# Side-chain replacements in a minibinder against SecB

The target was the preprotein translocase subunit SecB from an unclassified Psychrobacter.

Target sequence: MKHHPIQLKSIQIKKLYLEVFNKSLSDKEDFDVDLQFKIGSKLPEDNKDIIIVNFICNVQKVEGFQIEVNLFGIFEIEGEFPRDKVEHWAHHNAPLILLPYVRENVASLCVRSDLDFHLPLIEVPTFRYEK

Starting binder sequence: DLVEFIKELLKAAGAKVYKSRDGDEENYKFIIYDKETNTIIIYPISVYYERDDDDDDDDDELYLVIDIRYIIIKLN

Backbone model:
């Protein structure tokens, strides 16, 4: 029996994109990176127990590289959950569940192109733990 | 909540936060001074909603957008 009434059932990759424009500029640490998260939600009218959450991550380092990871998660409401709060949950909480998958795909693309880039949601504390 | 998670991480890193609002868009600047490198690091963050405006009249595609920029300014 699951703890949370809304459970992730599947993840589908819609787009994985990487383009390296200049490898030496891509490895420099002295210029800006633009990061955009777009989180979409869809509540199918003919099945109100399904929530589709689209997580689109764009990373651009000017003149260096560009990455897009576009995936969506299919969630199912298996227990009691306030229906007037589903859309908010899909935009604000579901992305926390999907973020590790987005991060893994970004890392995979970077490894394949020998890029020394990590998704920079603050290197300071929370993405480093022993185990 | 992803937005709050990002804000708390930056505050824990010692950032000063400046908030403003432009219509329905929330804007933040998180500013960290790195004394060892004499460097200012700025994270401008914009949070807003965006609706897909293709010729689809359905109201089923609302996007929460979080724009994060990472700007480094070296001081003399």
């Amino acid at each position: 029996m699951k703890h949370h009434p809304i459970q992730l059932k599947s993840i589908q990759i819609k787009k994985l994109y990487l383009e390296v424009f200049n490898k030496s500029l891509s490895d420099k640490e002295d210029f800006d990176v633009d990061l955009q998260f777009k989180i979409g939600s869809k509540l199918p009218e003919d099945n109100k127990d399904i929530i589709i959450v689209n997580f689109i991550c764009n990373v651009q380092k000017v003149e260096g590289f560009q990455i897009e990871v576009n995936l969506f998660g299919i969630f199912e409401i298996e227990g009691e959950f306030p229906r007037d709060k589903v859309e908010h949950w899909a935009h604000h909480n579901a992305p926390l569940i999907l973020l590790p998958y987005v991060r893994e795909n970004v890392a995979s693309l970077c490894v394949r192109s020998d890029l020394d880039f990590h998704l920079p949601l603050i290197e300071v504390p929370t993405f480093r733990y022993e185990k | 909540d992803l937005v709050e998670f990002i804000k708390e991480l930056l505050k824990a890193a010692g950032a000063k936060v400046y908030k403003s609002r432009d219509g329905d868009e929330e804007n933040y600047k998180f500013i960290i001074y790195d004394k060892e490198t004499n460097t200012i690091i700025i994270y401008p963050i914009s949070v807003y909603y965006e609706r897909d405006d293709d010729d689809d009249d359905d109201d089923d595609e609302l996007y929460l957008v979080i724009d994060i920029r990472y700007i480094i300014i070296k001081l003399n």

All structures and binding outcomes described here were computed rather than measured.

## 1. L9T+T39E

The model indicated that L9T+T39E strengthened the interface with the target. In the binder's first helix, L9 had grazed target L121, P125 and T126, whereas the smaller threonine grazed only L121. Binder position 39, in strand 3, made no persistent contact with either side chain. The contacts did not explain the gain. Both replacements were carried forward, and this design became the incumbent.

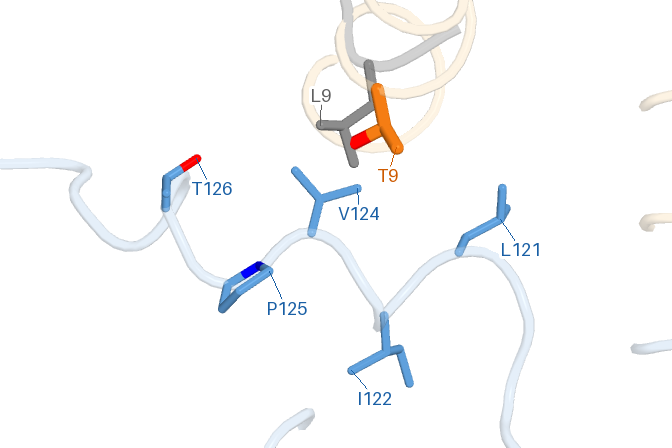
Binder L9T near target L121, P125 and T126, with the old side chain in gray, the new one in orange and target residues in blue. Only one of the repeated predictions is pictured each time, with dashes for its possible hydrogen bonds; the discussion ignores those that don't recur across predictions.

## 2. L10Y+E50S+I66F+Y70L

The set L10Y+E50S+I66F+Y70L was predicted to match the incumbent. In a shifted pose, F66 in binder strand 4 kept its hold on target F37 and also reached V124, P125 and F127, while binder L70 lay against target V33, L35 and P120. However, binder position 10 lost target L121, position 50 lost its salt bridge to target K38, and the N-terminus loosened from target H92. Gains and losses may have canceled, and the incumbent was retained.

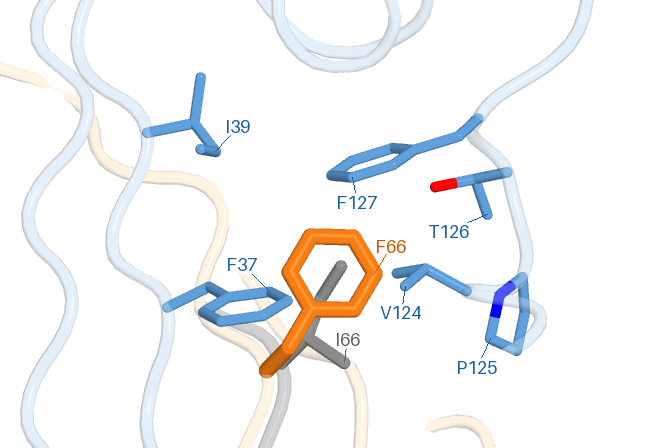
Binder I66F with target F37, V124, P125 and F127.

## 3. L10M+L62M+V65W+I72T

The computed outcome of L10M+L62M+V65W+I72T was a strongly destabilized complex. The binder shifted, and its positions 10, 62 and 72 ceased to pack against target L121, H91 and F31, respectively. Binder W65 still covered target Q36 and K38, but the salt bridge from binder E50 to K38 disappeared. Either the scattered loss of packing or the bulk of tryptophan could have contributed. The design was discarded.

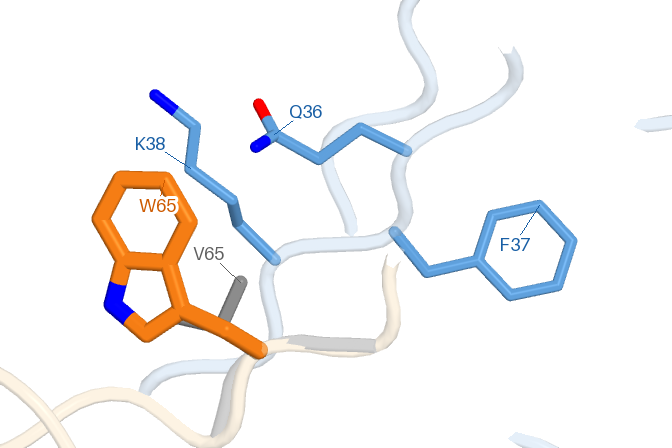
Binder V65W with target Q36, F37 and K38.

## 4. L2I+D59N

Against the incumbent, L2I+D59N was equivalent in predicted binding. At the start of the binder helix, I2 preserved the backbone hydrogen bond to target H92 and the packing against P95 and L96, and added contacts that included F37 and F55. The loop replacement D59N removed only a glancing contact with target K42. Exchanging leucine for its isomer may have rearranged the packing without filling more space. Neither replacement was kept.

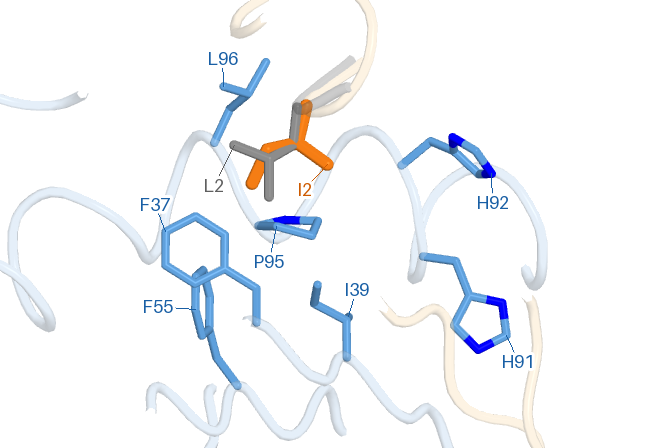
Binder L2I among target F37, F55, H92, P95 and L96.

## 5. I6R+L62V

I6R+L62V probably made no difference to binding, according to the prediction. Binder I6 had rested against target F37 and L121, whereas arginine only brushed V124 and T126. Binder V62 preserved both the packing and the hydrogen bond to target H91. The pose shifted, loosening the binder's N-terminus from target H92, but a new salt bridge between binder E61 and target K42 may have compensated. The incumbent stood.

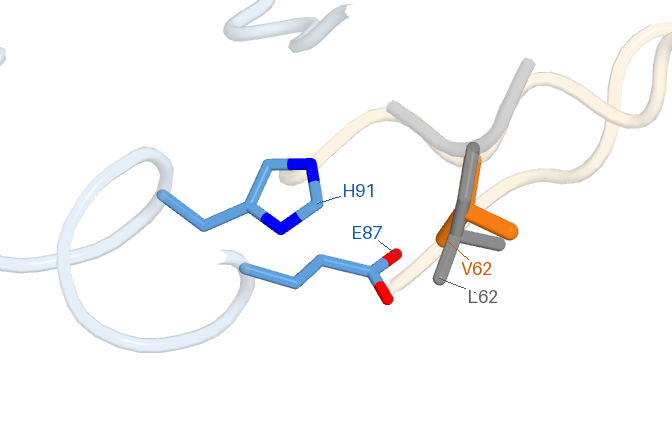
Binder L62V with target E87 and H91.

## 6. D1H+I66G+I71L+K74R

The predicted effect of D1H+I66G+I71L+K74R was highly unfavorable for binding. The binder could not be placed reliably, so no new contacts could be assigned. Previously, binder D1 had lain against target H92, I66 had paired with and packed against target F37, and binder I71 and K74 had made only marginal contacts. Glycine removes side-chain packing and tends to destabilize strands, making I66G a plausible but unisolated cause. The set was rejected.

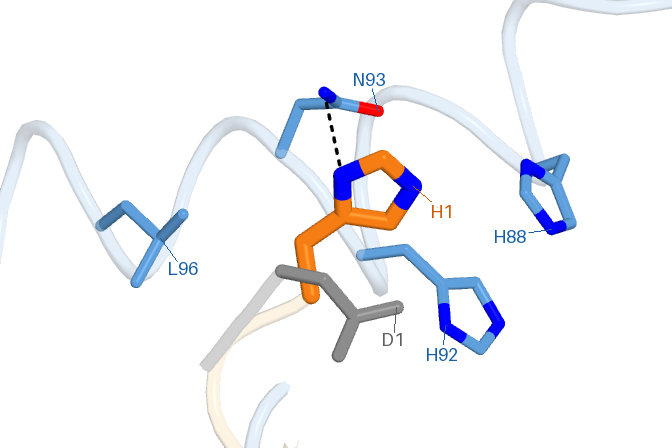
Binder D1H with target H88, H92, N93 and L96.

## 7. I6T+K74R

In the model, I6T+K74R weakened the interface. Binder T6 gave up target F37 and L121 for a faint contact with I122, and binder I66 also stopped packing against F37. Binder R74 lost a marginal contact with target E29. Thinner hydrophobic cover of F37 may have outweighed new contacts from binder D1 and F5, although design 5 had tolerated the loss of I6 in a shifted pose. The incumbent was retained.

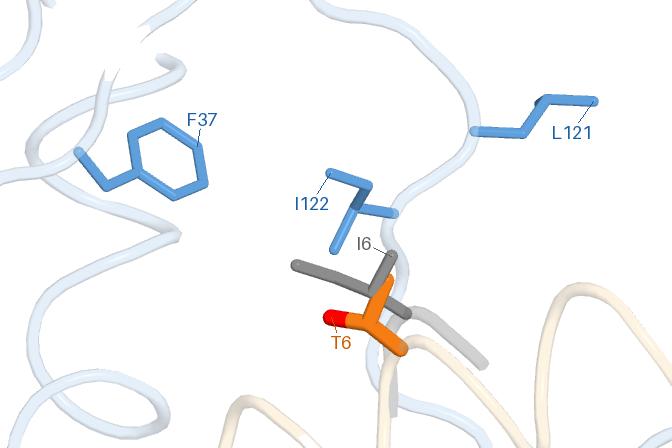
Binder I6T with target F37, L121 and I122.

## 8. L2F+Y70I

The pair L2F+Y70I was predicted to outperform the incumbent. Binder F2 kept the leucine's contacts with target H92, P95 and L96 and extended to F37, F55 and L99, a hydrophobic pocket well suited to an aromatic ring. Binder I70 maintained backbone pairing with target V33, while its side chain packed against V33 and P120 in place of F31. Either replacement could have supplied the gain, and both entered the new incumbent.

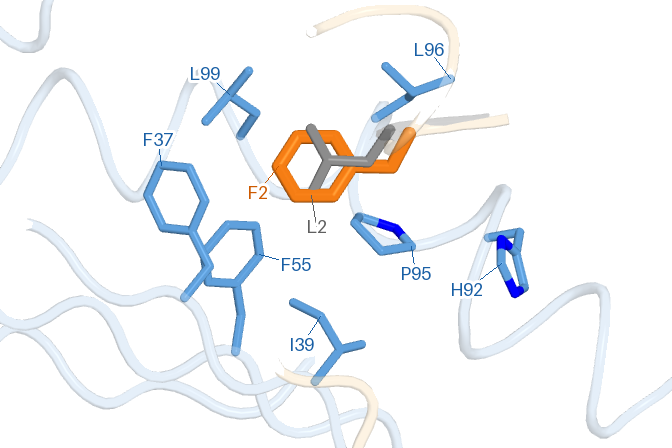
Binder L2F among target F37, F55, P95, L96 and L99.

## 9. E50G+Y63H+V65S+I71T

E50G+Y63H+V65S+I71T greatly destabilized the modeled complex. Binder Y63 and V65 had together covered target Q36, K38, I39 and G40, whereas histidine and serine only skimmed this strand. Binder G50 lost the salt bridge to target K38, binder Y49 lost its hydrogen bond to target H92, and binder F2 withdrew from target L99. A new hydrogen bond from binder T71 to target D32 apparently could not offset these losses, and the design was dropped.

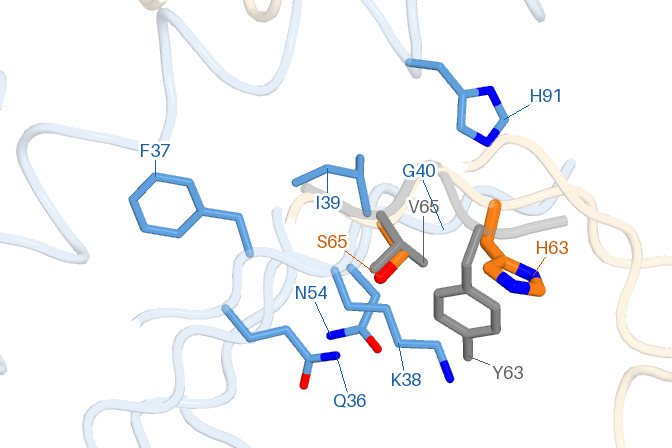
Binder Y63H+V65S along target Q36, F37, K38, I39 and G40.

## 10. F5M+T37R+D56S+I72V

Compared with the incumbent, F5M+T37R+D56S+I72V gave stronger predicted binding. The flexible M5 in the binder helix retained target L96 and added V124, and binder F2 gained target I39. In a binder loop, R37 formed a salt bridge with target E29 where threonine had made no lasting contact. Binder position 56 stayed unengaged, and V72 lost the packing against target F31. The added nonpolar contacts and the charge pair were both plausible contributors. All four replacements were carried forward.

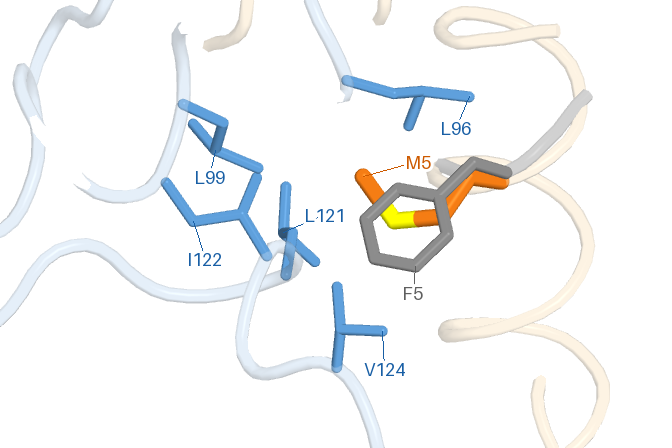
Binder F5M with target L96, L99, L121 and V124.

## 11. E50R+D58E

E50R+D58E was expected to make no difference to binding. Reversing the charge at position 50, in binder strand 3, abolished the salt bridge with target K38, while binder loop position 58 had no stable contact before or after. The bridge therefore appeared dispensable, as ion pairs that compete with water often are. The incumbent was unchanged.

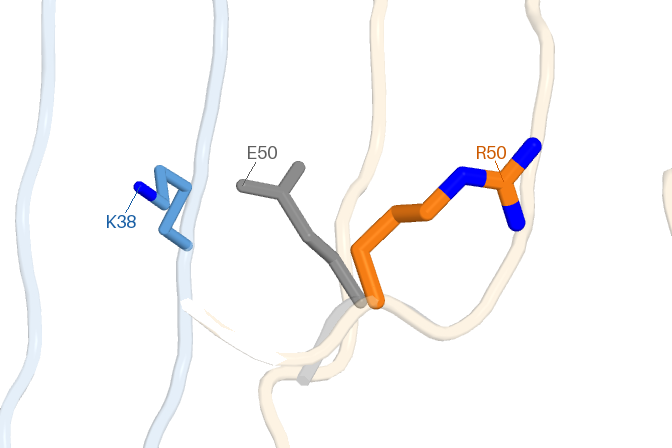
Binder E50R with target K38.

## 12. Y43R+I70R

The computed effect of Y43R+I70R was strongly unfavorable for binding. Binder Y43 had packed against target L121, and binder I70 against target V33 and P120. Both arginines instead made polar contacts along target residues 31 to 34, including a salt bridge from R70 to D32, and the backbone pairing of position 70 with target V33 was lost. These bonds seemed a poor exchange for nonpolar packing and the original strand pairing. Neither replacement was adopted.

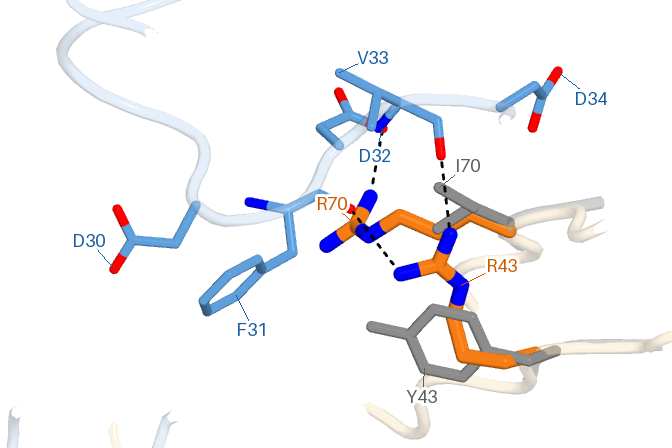
Binder Y43R+I70R near target F31, D32, V33 and D34, with the previous binder superimposed on the new pose.

## 13. M5F+R37K+I70L+I71T

The model indicated that M5F+R37K+I70L+I71T greatly weakened the interface. Restoring binder F5 traded target V124 for L99, and binder K37 did not sustain the salt bridge to target E29 despite keeping the charge. Binder L70 retained its backbone bond but no longer packed against target V33 or P120, and T71 only grazed target D32. Several modest chemical changes may thus have added up to a large loss. The incumbent was retained.

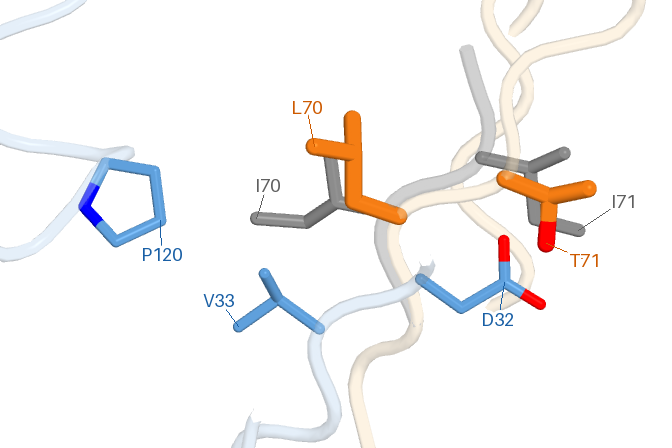
Binder I70L+I71T with target D32, V33 and P120.

## 14. E50L+D59E

E50L+D59E matched the incumbent in predicted binding. Binder L50 kept only a slight contact with target K38 in place of the salt bridge, and binder loop position 59 remained unengaged. Together with design 11, this suggested that position 50 did not need a negative charge. The replacements were not carried forward.

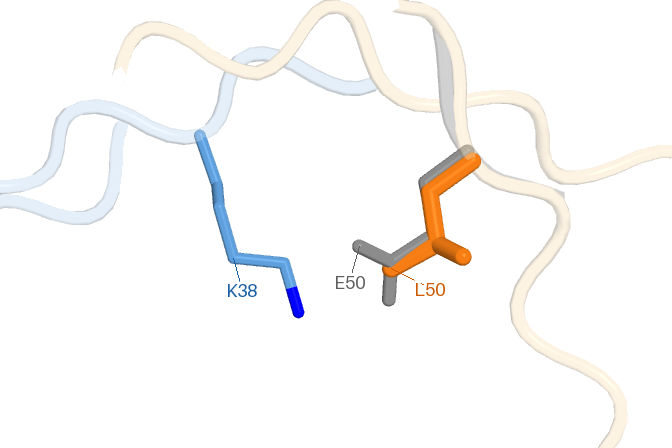
Binder E50L with target K38.

## 15. D1N+Y63F

D1N+Y63F left the computed stability of the complex essentially unchanged. Binder F63 covered target K38, I39 and G40 as tyrosine had, suggesting that the ring mattered more than the hydroxyl. Binder N1 still lay against target H92 but exchanged its hydrogen bond there for a backbone bond to N93. New contacts from binder E61 to target G40 and S41 brought no evident net benefit, and the incumbent stood.

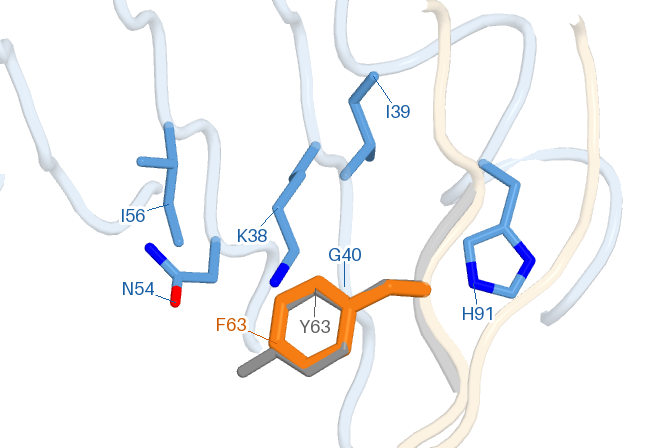
Binder Y63F with target K38, I39 and G40.

## 16. Y49E+I70R

Relative to the incumbent, Y49E+I70R was predicted to bind more weakly. Binder E49 lost the tyrosine's packing against target H91 and its hydrogen bond to H92. Binder R70 kept backbone pairing with target V33 but lost side-chain contact with V33 and P120. As in design 12, arginine seemed ill suited to this nonpolar patch, although it was never tested alone. The design was discarded.

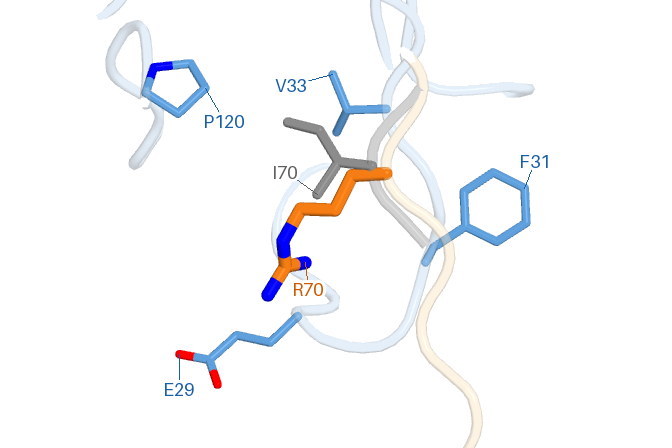
Binder I70R with target F31, V33 and P120.

## 17. D1L+L10I

D1L+L10I was expected to impair binding severely. Binder D1 had packed against and hydrogen-bonded to target H92, whereas leucine bonded to it through the backbone and packed against L96. Binder I10 scarcely reached target L121, binder F2 lost target I39, and binder I71 lost its packing against target D32. Poorer seating of the helix was possible, but these changes did not fully explain so large a decline. Neither replacement was kept.

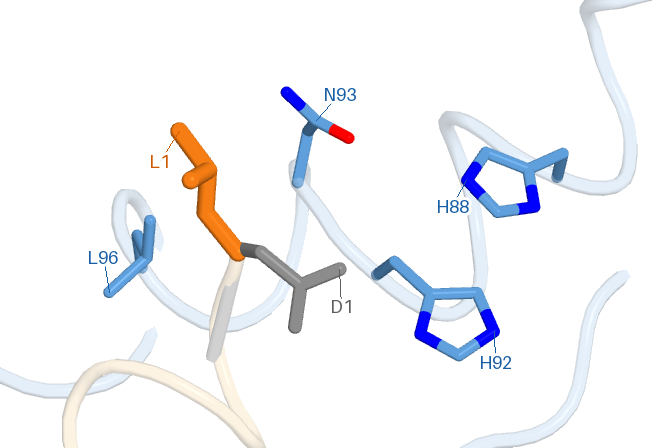
Binder D1L with target H92, N93 and L96.

## 18. E39H+D67S

The predicted effect of E39H+D67S was neutral for binding. Binder S67, in strand 4, preserved the aspartate's hydrogen bond to target Q36, so a small neutral polar group appeared sufficient. E39H removed a binder negative charge close to target E29, but any relief of repulsion gave no net advantage. The incumbent was retained.

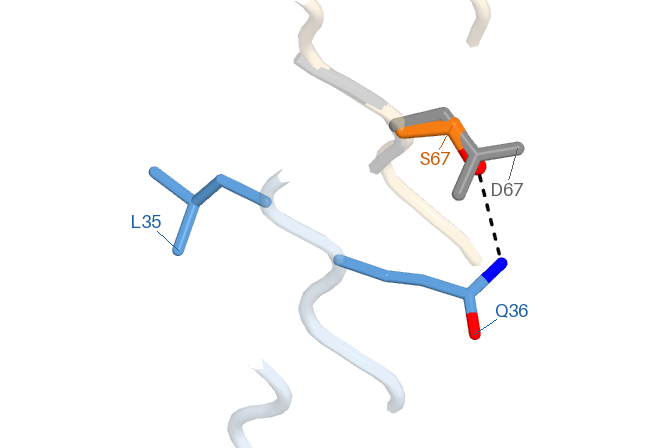
Binder D67S with target L35 and Q36.

## 19. T9Q+P44F

In the model, T9Q+P44F left the interface about as strong as before. The longer Q9 in the binder helix packed against target L121, which threonine had only grazed, while binder position 44 remained out of steady contact. Binder K74 gained target D30, but binder I70 and I71 lost packing against target V33 and D32, respectively. These changes may have balanced, and the design was not adopted.

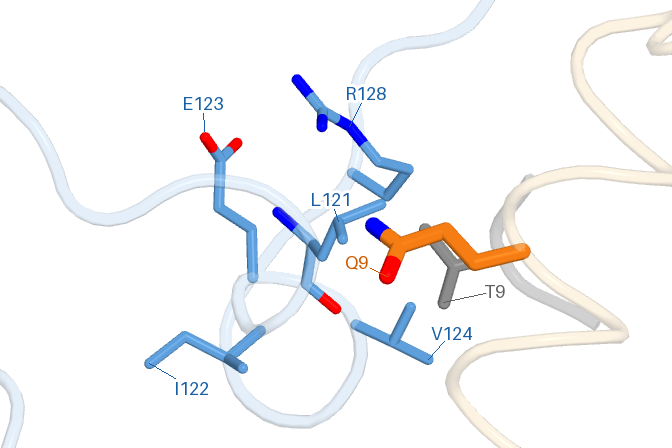
Binder T9Q with target L121, I122 and V124.

## Overall result and target preferences

Design 10 was the best overall and was predicted to bind far better than the starting binder. It carried L2F+F5M+L9T+T37R+T39E+D56S+Y70I+I72V, accumulated through designs 1, 8 and 10, and its interface was modeled with confidence.

Final binder sequence: DFVEMIKETLKAAGAKVYKSRDGDEENYKFIIYDKERNEIIIYPISVYYERDDDDSDDDDELYLVIDIRIIVIKLN

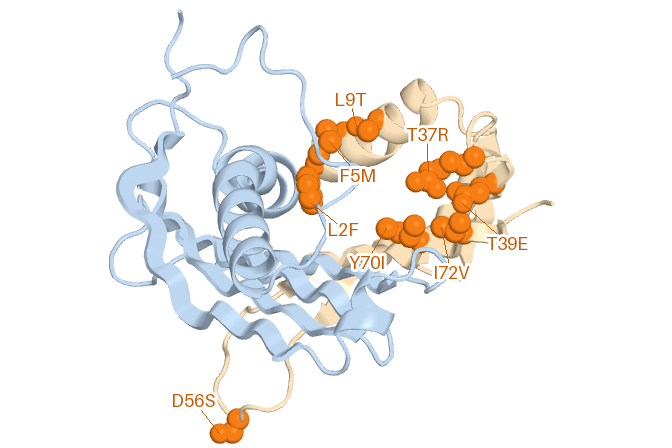
The final complex, with the target in pale blue, the binder in pale orange and side chains that differed from the start as orange spheres.

The predictions favored a binder that extended the target's sheet, with binder L64, I66, I68 and I70 pairing through the backbone with target I39, F37, L35 and V33, respectively. Because replacements came in groups, individual preferences remained inferences. They pointed to hydrophobic side chains at these binder positions, particularly isoleucine at 70 against target V33 and P120. Alongside them, tyrosine or phenylalanine at binder position 63 and valine at 65 covered the target strand around K38.

In the binder helix, the favored arrangement placed F2 in the pocket formed by target F37, I39, F55, P95, L96 and L99, with binder M5, I6 and L10 against target L96, V124, F37 and L121. Around this core, it included a polar residue at binder position 1 and tyrosine at 49 beside target H92, and arginines at binder positions 37 and 69 facing target E29, D32 and D34. Negative charge at binder positions 50 and 67 appeared optional. The predictions disfavored designs that put glycine at binder position 66, serine or tryptophan at 65, threonine at 6, leucine at 1, or arginine in place of the nonpolar contacts at 43 and 70.